Mutations in a minibinder against a Flavobacteriales Hpt domain-containing protein

The target is the Hpt domain-containing protein from Flavobacteriales bacterium, possibly a single domain of it: MQHHHTQLEQLRTLCNGDVERMKRYITMFLQGTPQVLEQMRADQVAGQLESLARNAHGLKPQAAYMGATVLNEQLQRLEQLGREGDLQGSVSALDECVRTHAAVMDELKALLDQL

The starting minibinder is: MKITDEEAIDELEIEIVILKKFLKDPDYKTDPFIEANLEFAKWLLELVKSKPKKKEIKEAIKLAKKAKEKAKKDTDGAGIYLYGFALNILNNLN

Modelled complex:
């Protein structure tokens, strides 16, 4: 199995190795994170870069607990660009976040099927 | 997806541990929403432990929906996630 975008050791420790708890938490990530990204896109389109930065900031913990290090780093960069007011830079940075998030989603969905 | 009271308690306890860790993280220590998010999670945990009646669950759903809409307006990304998580639990209790 390829694990290019996630590492579940932190989640496993939090769940005391309980696979069913892990599955429920993964499911919550799958259900909950798209709406934060949707809000971030709406923020960017509206030119609300401080809002974009705050929403990116709020999503980083969820990426961290799934071991999605690349996504977490991209969210950190997007947060910084938003705080700097760099609208053009934020377009490509958010596009990267959306692509990496989609890859994280696909990987977690595959893991749910195997667990 | 239906969950038992015991499963909901387990999930909320994990989320509370996560939120407590972020209160101690210097990057999140000054975030004005994390304390409120933690207090909501603690409140919901105690509600689920109390074996709530249908009326109490409906009221909790209303509160969580309001909190989620407020989090969207306040740009509280962690709150958007948390209150969505809470709604998933409340809508799926057995």
């Amino acid at each position: 199995m390829q694990h290019h975008h996630t590492q579940l050791e932190q989640l496993r420790t939090l769940c005391n190795g309980d696979v069913e708890r892990m599955k429920r938490y993964i499911t919550m990530f799958l259900q909950g994170t798209p709406q934060v990204l949707e809000q971030m896109r709406a923020d960017q389109v509206a030119g609300q870069l401080e809002s974009l930065a705050r929403n990116a900031h709020g999503l980083k913990p969820q990426a961290a607990y799934m071991g999605a290090t690349v996504l977490n780093e991209q969210l950190q960069r997007l947060e910084q660009l938003g705080r700097e007011g760099d609208l053009q830079g934020s377009v490509s940075a958010l596009d990267e976040c959306v692509r990496t998030h989609a890859a994280v989603m696909d990987e977690l969905k595959a893991l749910l099927d195997q667990l | 997806m239906k969950i038992t009271d015991e499963e909901a308690i387990d999930e909320l306890e994990i989320e509370i541990v996560i939120l407590k860790k972020f209160l101690k993280d210097p990057d999140y220590k000054t975030d004005p929403f994390i304390e409120a998010n933690l207090e909501f999670a603690k409140w919901l945990l105690e509600l689920v432990k109390s074996k709530p009646k249908k009326k109490e669950i409906k009221e909790a759903i209303k509160l969580a929906k309001k909190a989620k809409e407020k989090a969207k307006k306040d740009t509280d990304g962690a709150g958007i996630y948390l209150y969505g998580f809470a709604l998933n639990i409340l809508n799926n209790l057995n």

All structures and outcomes here are computed predictions, and none has been confirmed by experiment.

What does D10R, in the binder's first helix, do to the starting design?

Result: It is predicted to impair binding. Binder D10 forms a salt bridge with target R21, and with arginine in its place the binder cannot be positioned reliably. Repulsion between positive charges is a plausible cause, though there are no dependable new contacts to inspect.

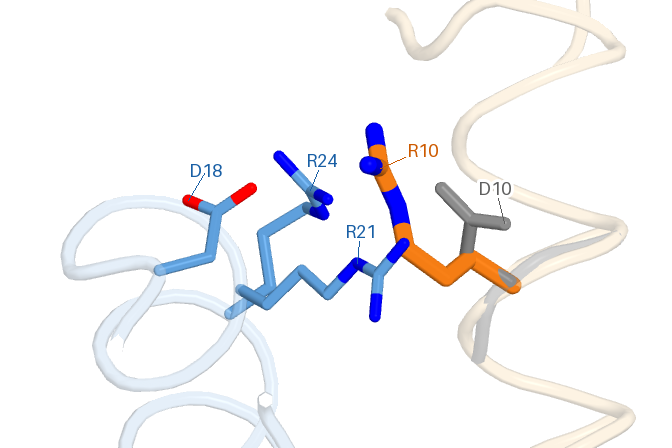
D10R, overlaid on the earlier design's pose near target D18, R21 and R24, with the old side chain gray, the new one orange and target residues blue. The close-ups each come from a single predicted structure, whose polar contacts are dashed; a bond that most other predictions lack is treated as absent in the text.

How does Y81L, in the binder's fourth helix, compare with the start?

Result: It is expected to hurt. Binder Y81 lies against target M28, F29, G32 and T33 and hydrogen bonds to Q62. With leucine the arrangement of the complex is uncertain, perhaps because a shorter, branched side chain cannot cover the surface that the flat ring does.

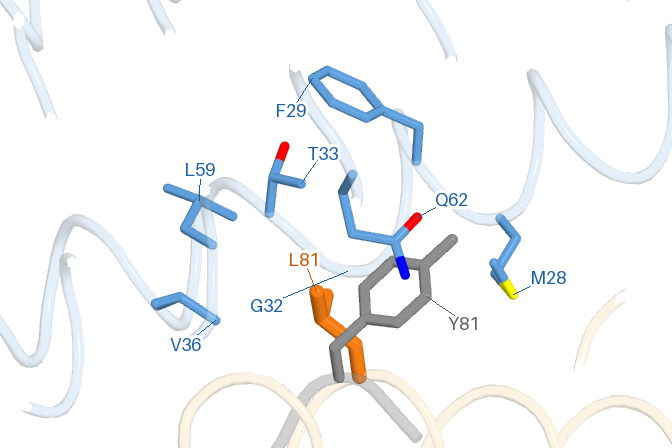
Y81L with target M28, F29, G32, T33 and Q62.

What if F22Y adds a hydroxyl to a ring in the binder's first helix?

Result: Predicted binding is about the same, so the starting design stays. Either ring rests against target P61 and Y65, and the hydroxyl finds no new partner.

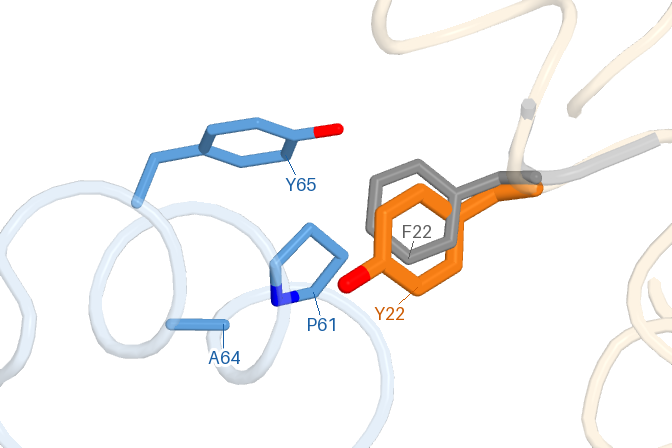
F22Y beside target P61, A64 and Y65.

What happens when A78G removes a methyl group from the fourth helix?

Result: The mutation is predicted to improve binding and is carried forward. Binder A78 presses against target G58, whereas glycine only grazes it. Elsewhere, binder E11 gains contact with target M28, binder V17 meets target L14, and binder E15 hydrogen bonds to target Q62. Losing the methyl may let the binder settle more snugly.

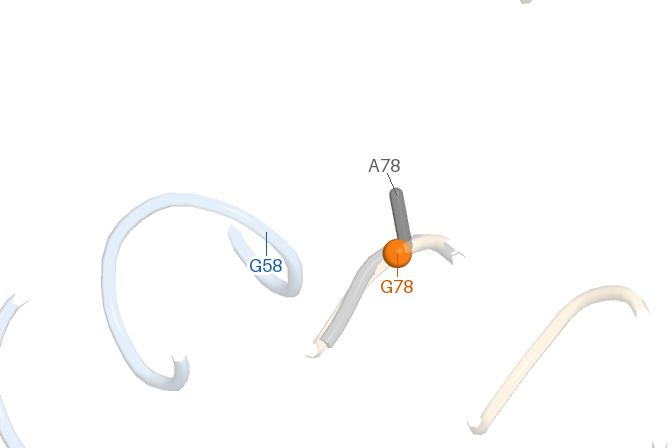
A78G opposite target G58.

With A78G in place, how does T75G fare in the loop before the fourth helix?

Result: It is expected to help greatly, and the best design so far now carries A78G+T75G. Threonine contacts target S51 and hydrogen bonds to R54, while glycine only brushes these residues and N55. Target R54 now meets binder F33 and bonds to the backbone of binder D74. Binder Y81 gains contact with target M28, although binder E15 loses its bond to target Q62. A smaller, more flexible loop residue may allow a better fit around it.

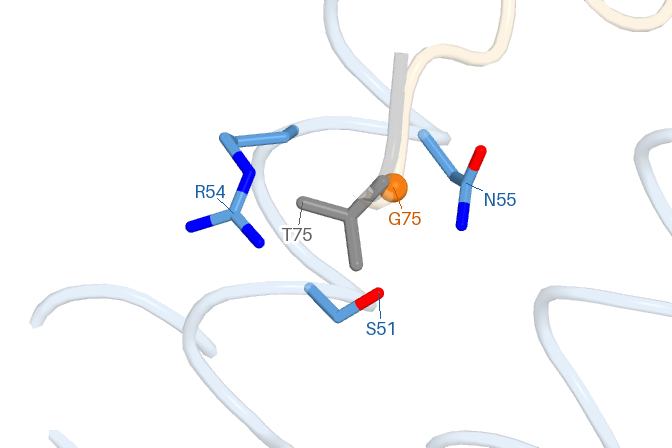
T75G near target S51, R54 and N55.

How does this design respond to F85Y in the fourth helix?

Result: The mutation is predicted to impair binding. Both rings touch target M28, but binder N88 loses contact with that methionine and binder E11 loses its salt bridge to target R24. The more polar ring may sit less comfortably on this hydrophobic spot.

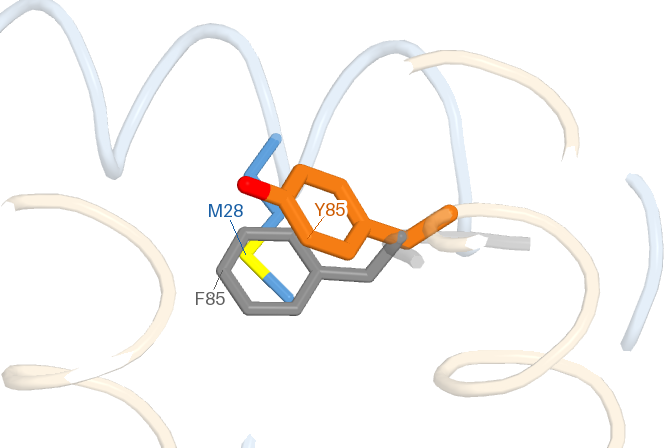
F85Y next to target M28.

What follows from Y81N, which puts a small amide in the fourth helix?

Result: This is expected to hurt badly. Tyrosine spans target M28, F29, G32, T33 and Q62, while asparagine reaches only Q62. Together with the leucine design, this suggests that the site needs a broad ring.

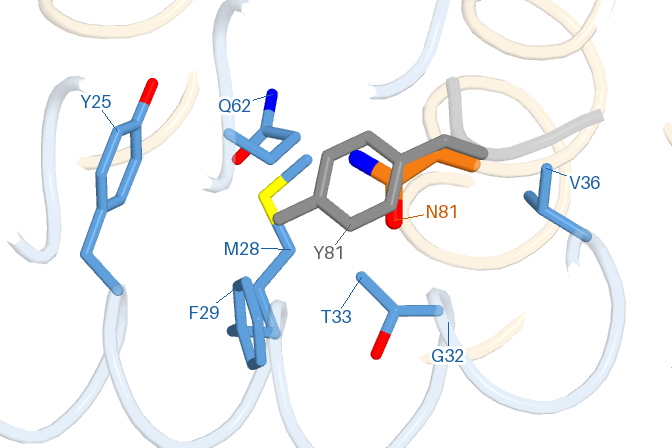
Y81N among target M28, F29, G32, T33 and Q62.

What is the effect of E15L in the first helix?

Result: It is predicted to impair binding severely. Binder E15 hydrogen bonds to target Y25, whereas leucine has no stable contact with the target, and binder Y81 also loses touch with target F29. Leucine's side chain cannot accept a hydrogen bond, which probably accounts for much of the cost.

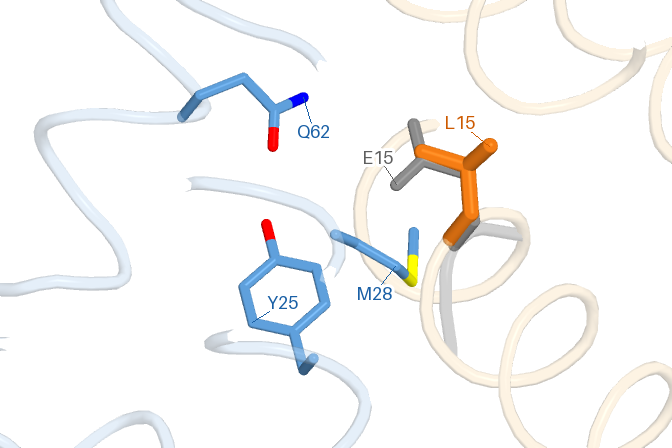
E15L with target Y25, M28 and Q62.

How does I80V, one carbon shorter, fare in the fourth helix?

Result: It is expected to hurt a great deal. Isoleucine lies along target Q35, V36 and Q39, and valine no longer reaches Q39. Binder I14 gains contact with target C15, but that does not compensate. Reach seems to matter here, though the penalty is large for so modest a change in contacts.

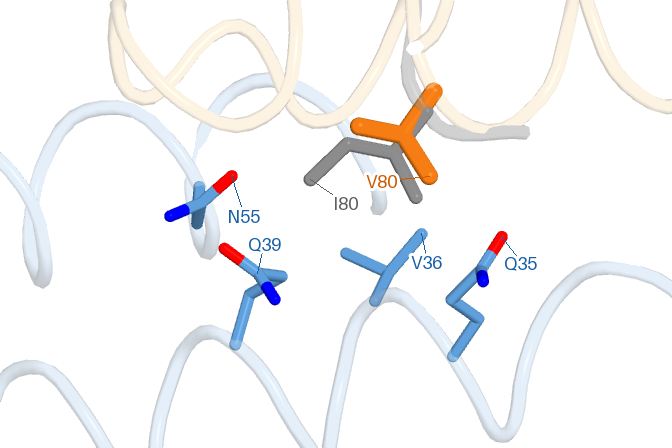
I80V beside target Q35, V36, Q39 and N55.

What does D76Q do in the loop before the fourth helix?

Result: The prediction is that it impairs binding. Aspartate and glutamine alike only skim target N55, so the contacts do not explain the difference.

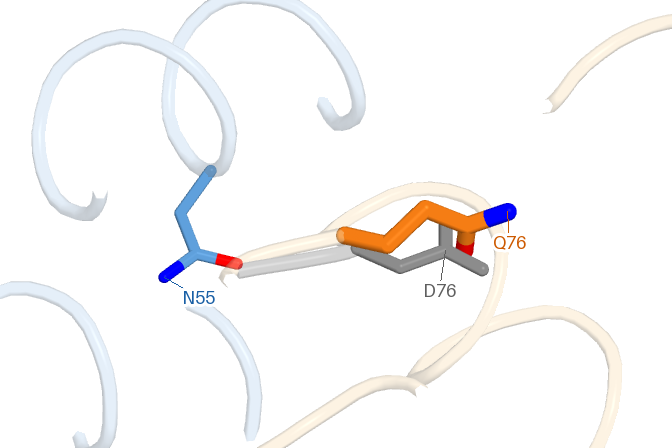
D76Q near target N55.

What if F85R puts a positive charge in the fourth helix?

Result: This is expected to hurt. Arginine keeps the contact with target M28 and adds a hydrogen bond to target Q31, but binder E15 loses its bond to target Y25. As with F85Y, a more polar residue appears to unsettle contacts elsewhere, and a new hydrogen bond need not be a net gain.

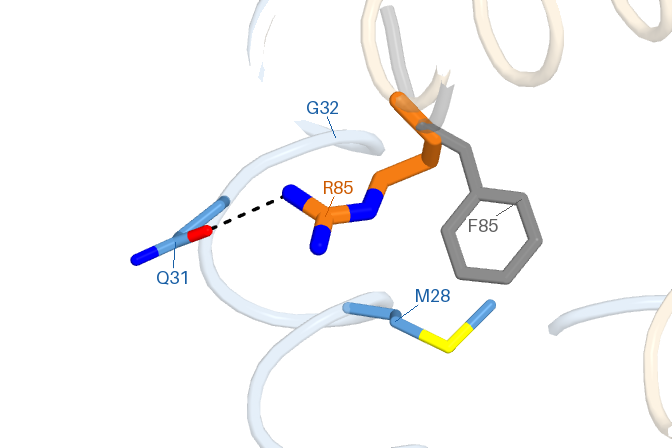
F85R with target M28, Q31 and G32.

How does I3M, near the binder's N terminus, affect the design?

Result: It is predicted to improve binding, making I3M+A78G+T75G the best design so far. Isoleucine only grazes target R24, while methionine rests against target M28, probably helped by its longer, flexible chain. Binder E11 gains contact with target Y25 and a hydrogen bond to its backbone, and binder I14 meets target C15. Binder Y81 gives up its contact with target M28.

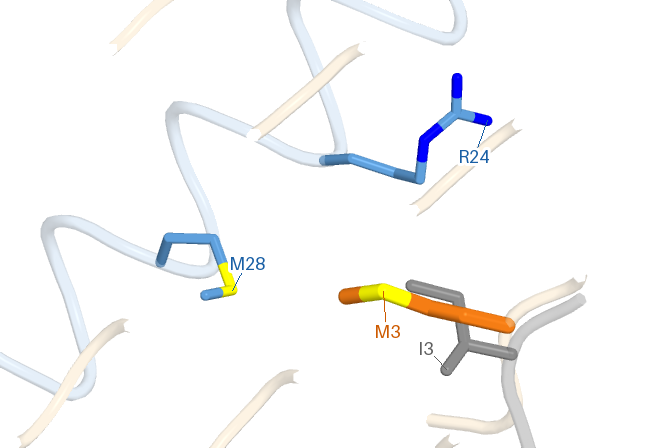
I3M near target R24 and M28.

On this background, what happens when Y81F removes the hydroxyl?

Result: Predicted binding is essentially unchanged, and tyrosine is kept. Phenylalanine holds the contacts with target F29, G32, T33 and Q62 and also touches M28. Set beside leucine and asparagine, it points to the aromatic ring as the important feature.

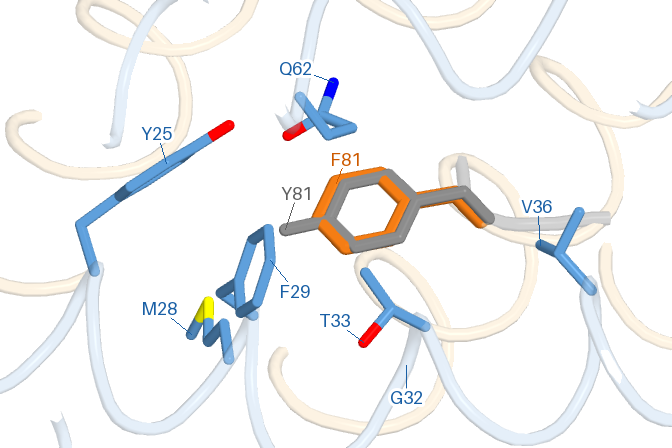
Y81F among target M28, F29, G32, T33 and Q62.

What comes of E11K, a charge reversal in the first helix?

Result: It is predicted to impair binding sharply. Glutamate forms a salt bridge with target R24 and a hydrogen bond to the backbone of target Y25. Lysine touches target R24 and M28 but makes neither bond. Binder E7 also loses its bridge to R24, binder I14 its contact with target C15, and binder E15 its bond to target Q62. A positive charge probably disrupts the acidic cluster around the arginine.

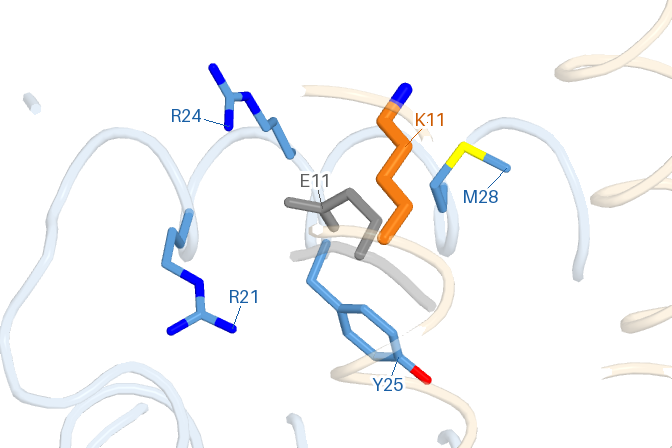
E11K with target R21, R24, Y25 and M28.

How does F33E fare in the second helix?

Result: It is expected to hurt severely. The ring of binder F33 lies against target R54, and glutamate replaces that contact with a salt bridge. Meanwhile binder E11 loses its hold on target Y25, and binder I14 leaves target C15. An ion pair, which must compete with water, may be worth less here than a ring against the arginine.

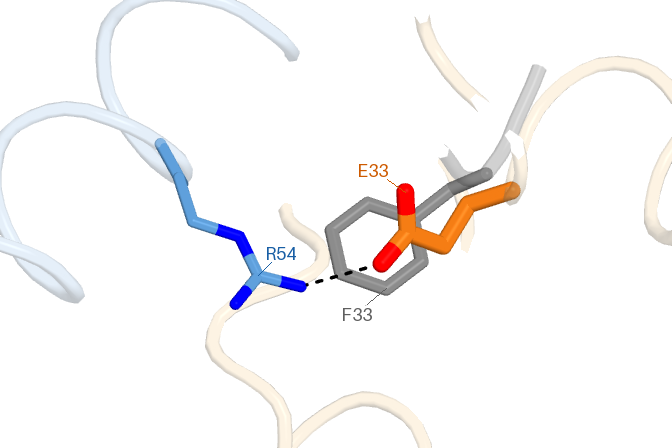
F33E beside target R54.

What if E11Y places an aromatic ring in the first helix?

Result: Binding is predicted to be greatly impaired. Like lysine, tyrosine touches target R24 and M28 without glutamate's salt bridge or its bond to the target backbone. Binder D10, I14 and F85 lose contact with target R21, C15 and Y25, respectively, though binder K72 reaches target Q39. Since a neutral replacement also costs so much, the carboxylate itself seems to be needed.

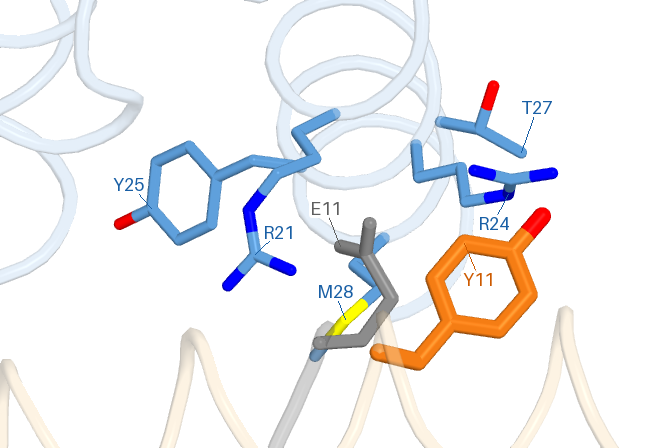
E11Y with target R21, R24, Y25, T27 and M28.

What does I89M do in the fourth helix?

Result: It is expected to hurt a great deal. Isoleucine sits against target M28, while methionine finds no lasting contact. Binder Y81 regains M28, but binder E11 loses its bonds to target R24 and Y25. The stiffer, branched isoleucine may help hold this region in register.

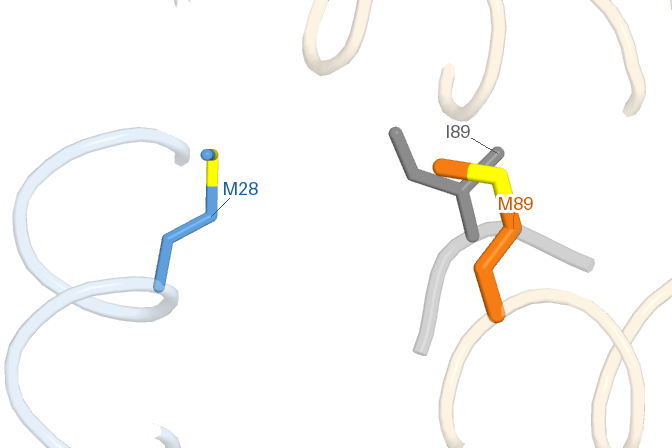
I89M near target M28.

How does D74S, in the third helix, compare with the best design so far?

Result: It is predicted to be roughly neutral and is not kept. Both residues hydrogen bond to target R54 through their backbone, which likely explains why this side-chain swap matters little.

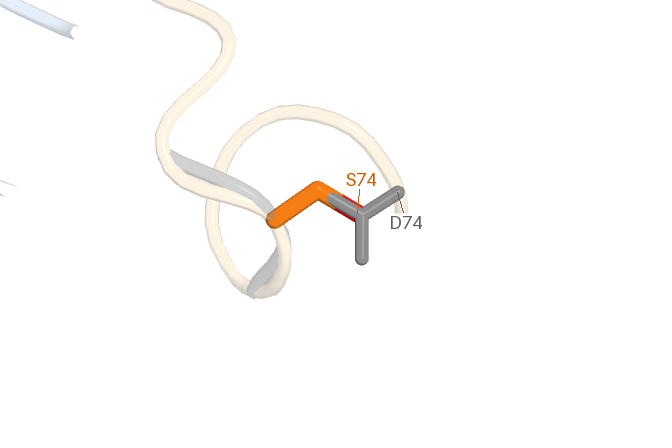
D74S, with no target residue near enough to be drawn.

The best design overall is I3M+T75G+A78G, predicted with a confident interface to bind far better than the start: MKMTDEEAIDELEIEIVILKKFLKDPDYKTDPFIEANLEFAKWLLELVKSKPKKKEIKEAIKLAKKAKEKAKKDGDGGGIYLYGFALNILNNLN

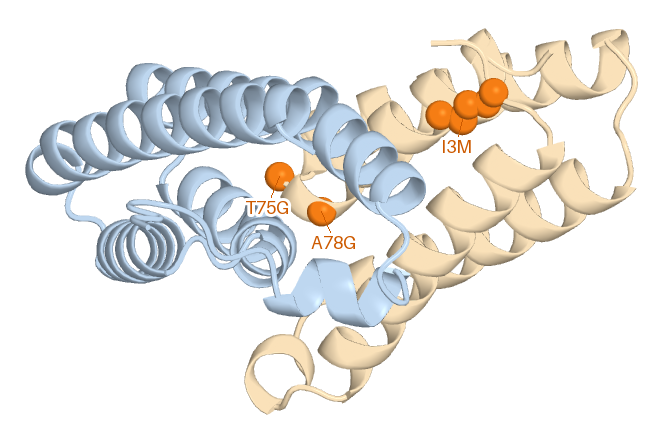
The whole final complex, with the target pale blue, the binder pale orange and side chains that differ from the start as orange spheres.

The predictions favor an acidic first helix facing target R21 and R24. Binder E7, D10 and E11 form salt bridges with R24 in the best design, and binder E15 hydrogen bonds to target Y25 and Q62. Further along, binder I14, V17, I18 and F22 cover a hydrophobic surface formed by target L14, C15, Y25, P61 and Y65. Of these binder positions only 22 is varied, and it accepts phenylalanine or tyrosine.

In the binder's fourth helix, the predictions favor an aromatic ring at 81, isoleucine at 80 and 89, and phenylalanine at 85. Binder M3 joins F85 and I89 around target M28. Glycine is preferred at binder positions 75 and 78, next to the target helix bearing R54 and G58, and phenylalanine at binder position 33 suits R54.

The changes expected to hurt are positive charges at binder positions 10 and 11, loss of the carboxylate at 11, 15 or 76, smaller nonaromatic side chains at 80 and 81, and methionine at 89. More polar replacements at 33 and 85 are also disfavored, even when they add a salt bridge or hydrogen bond.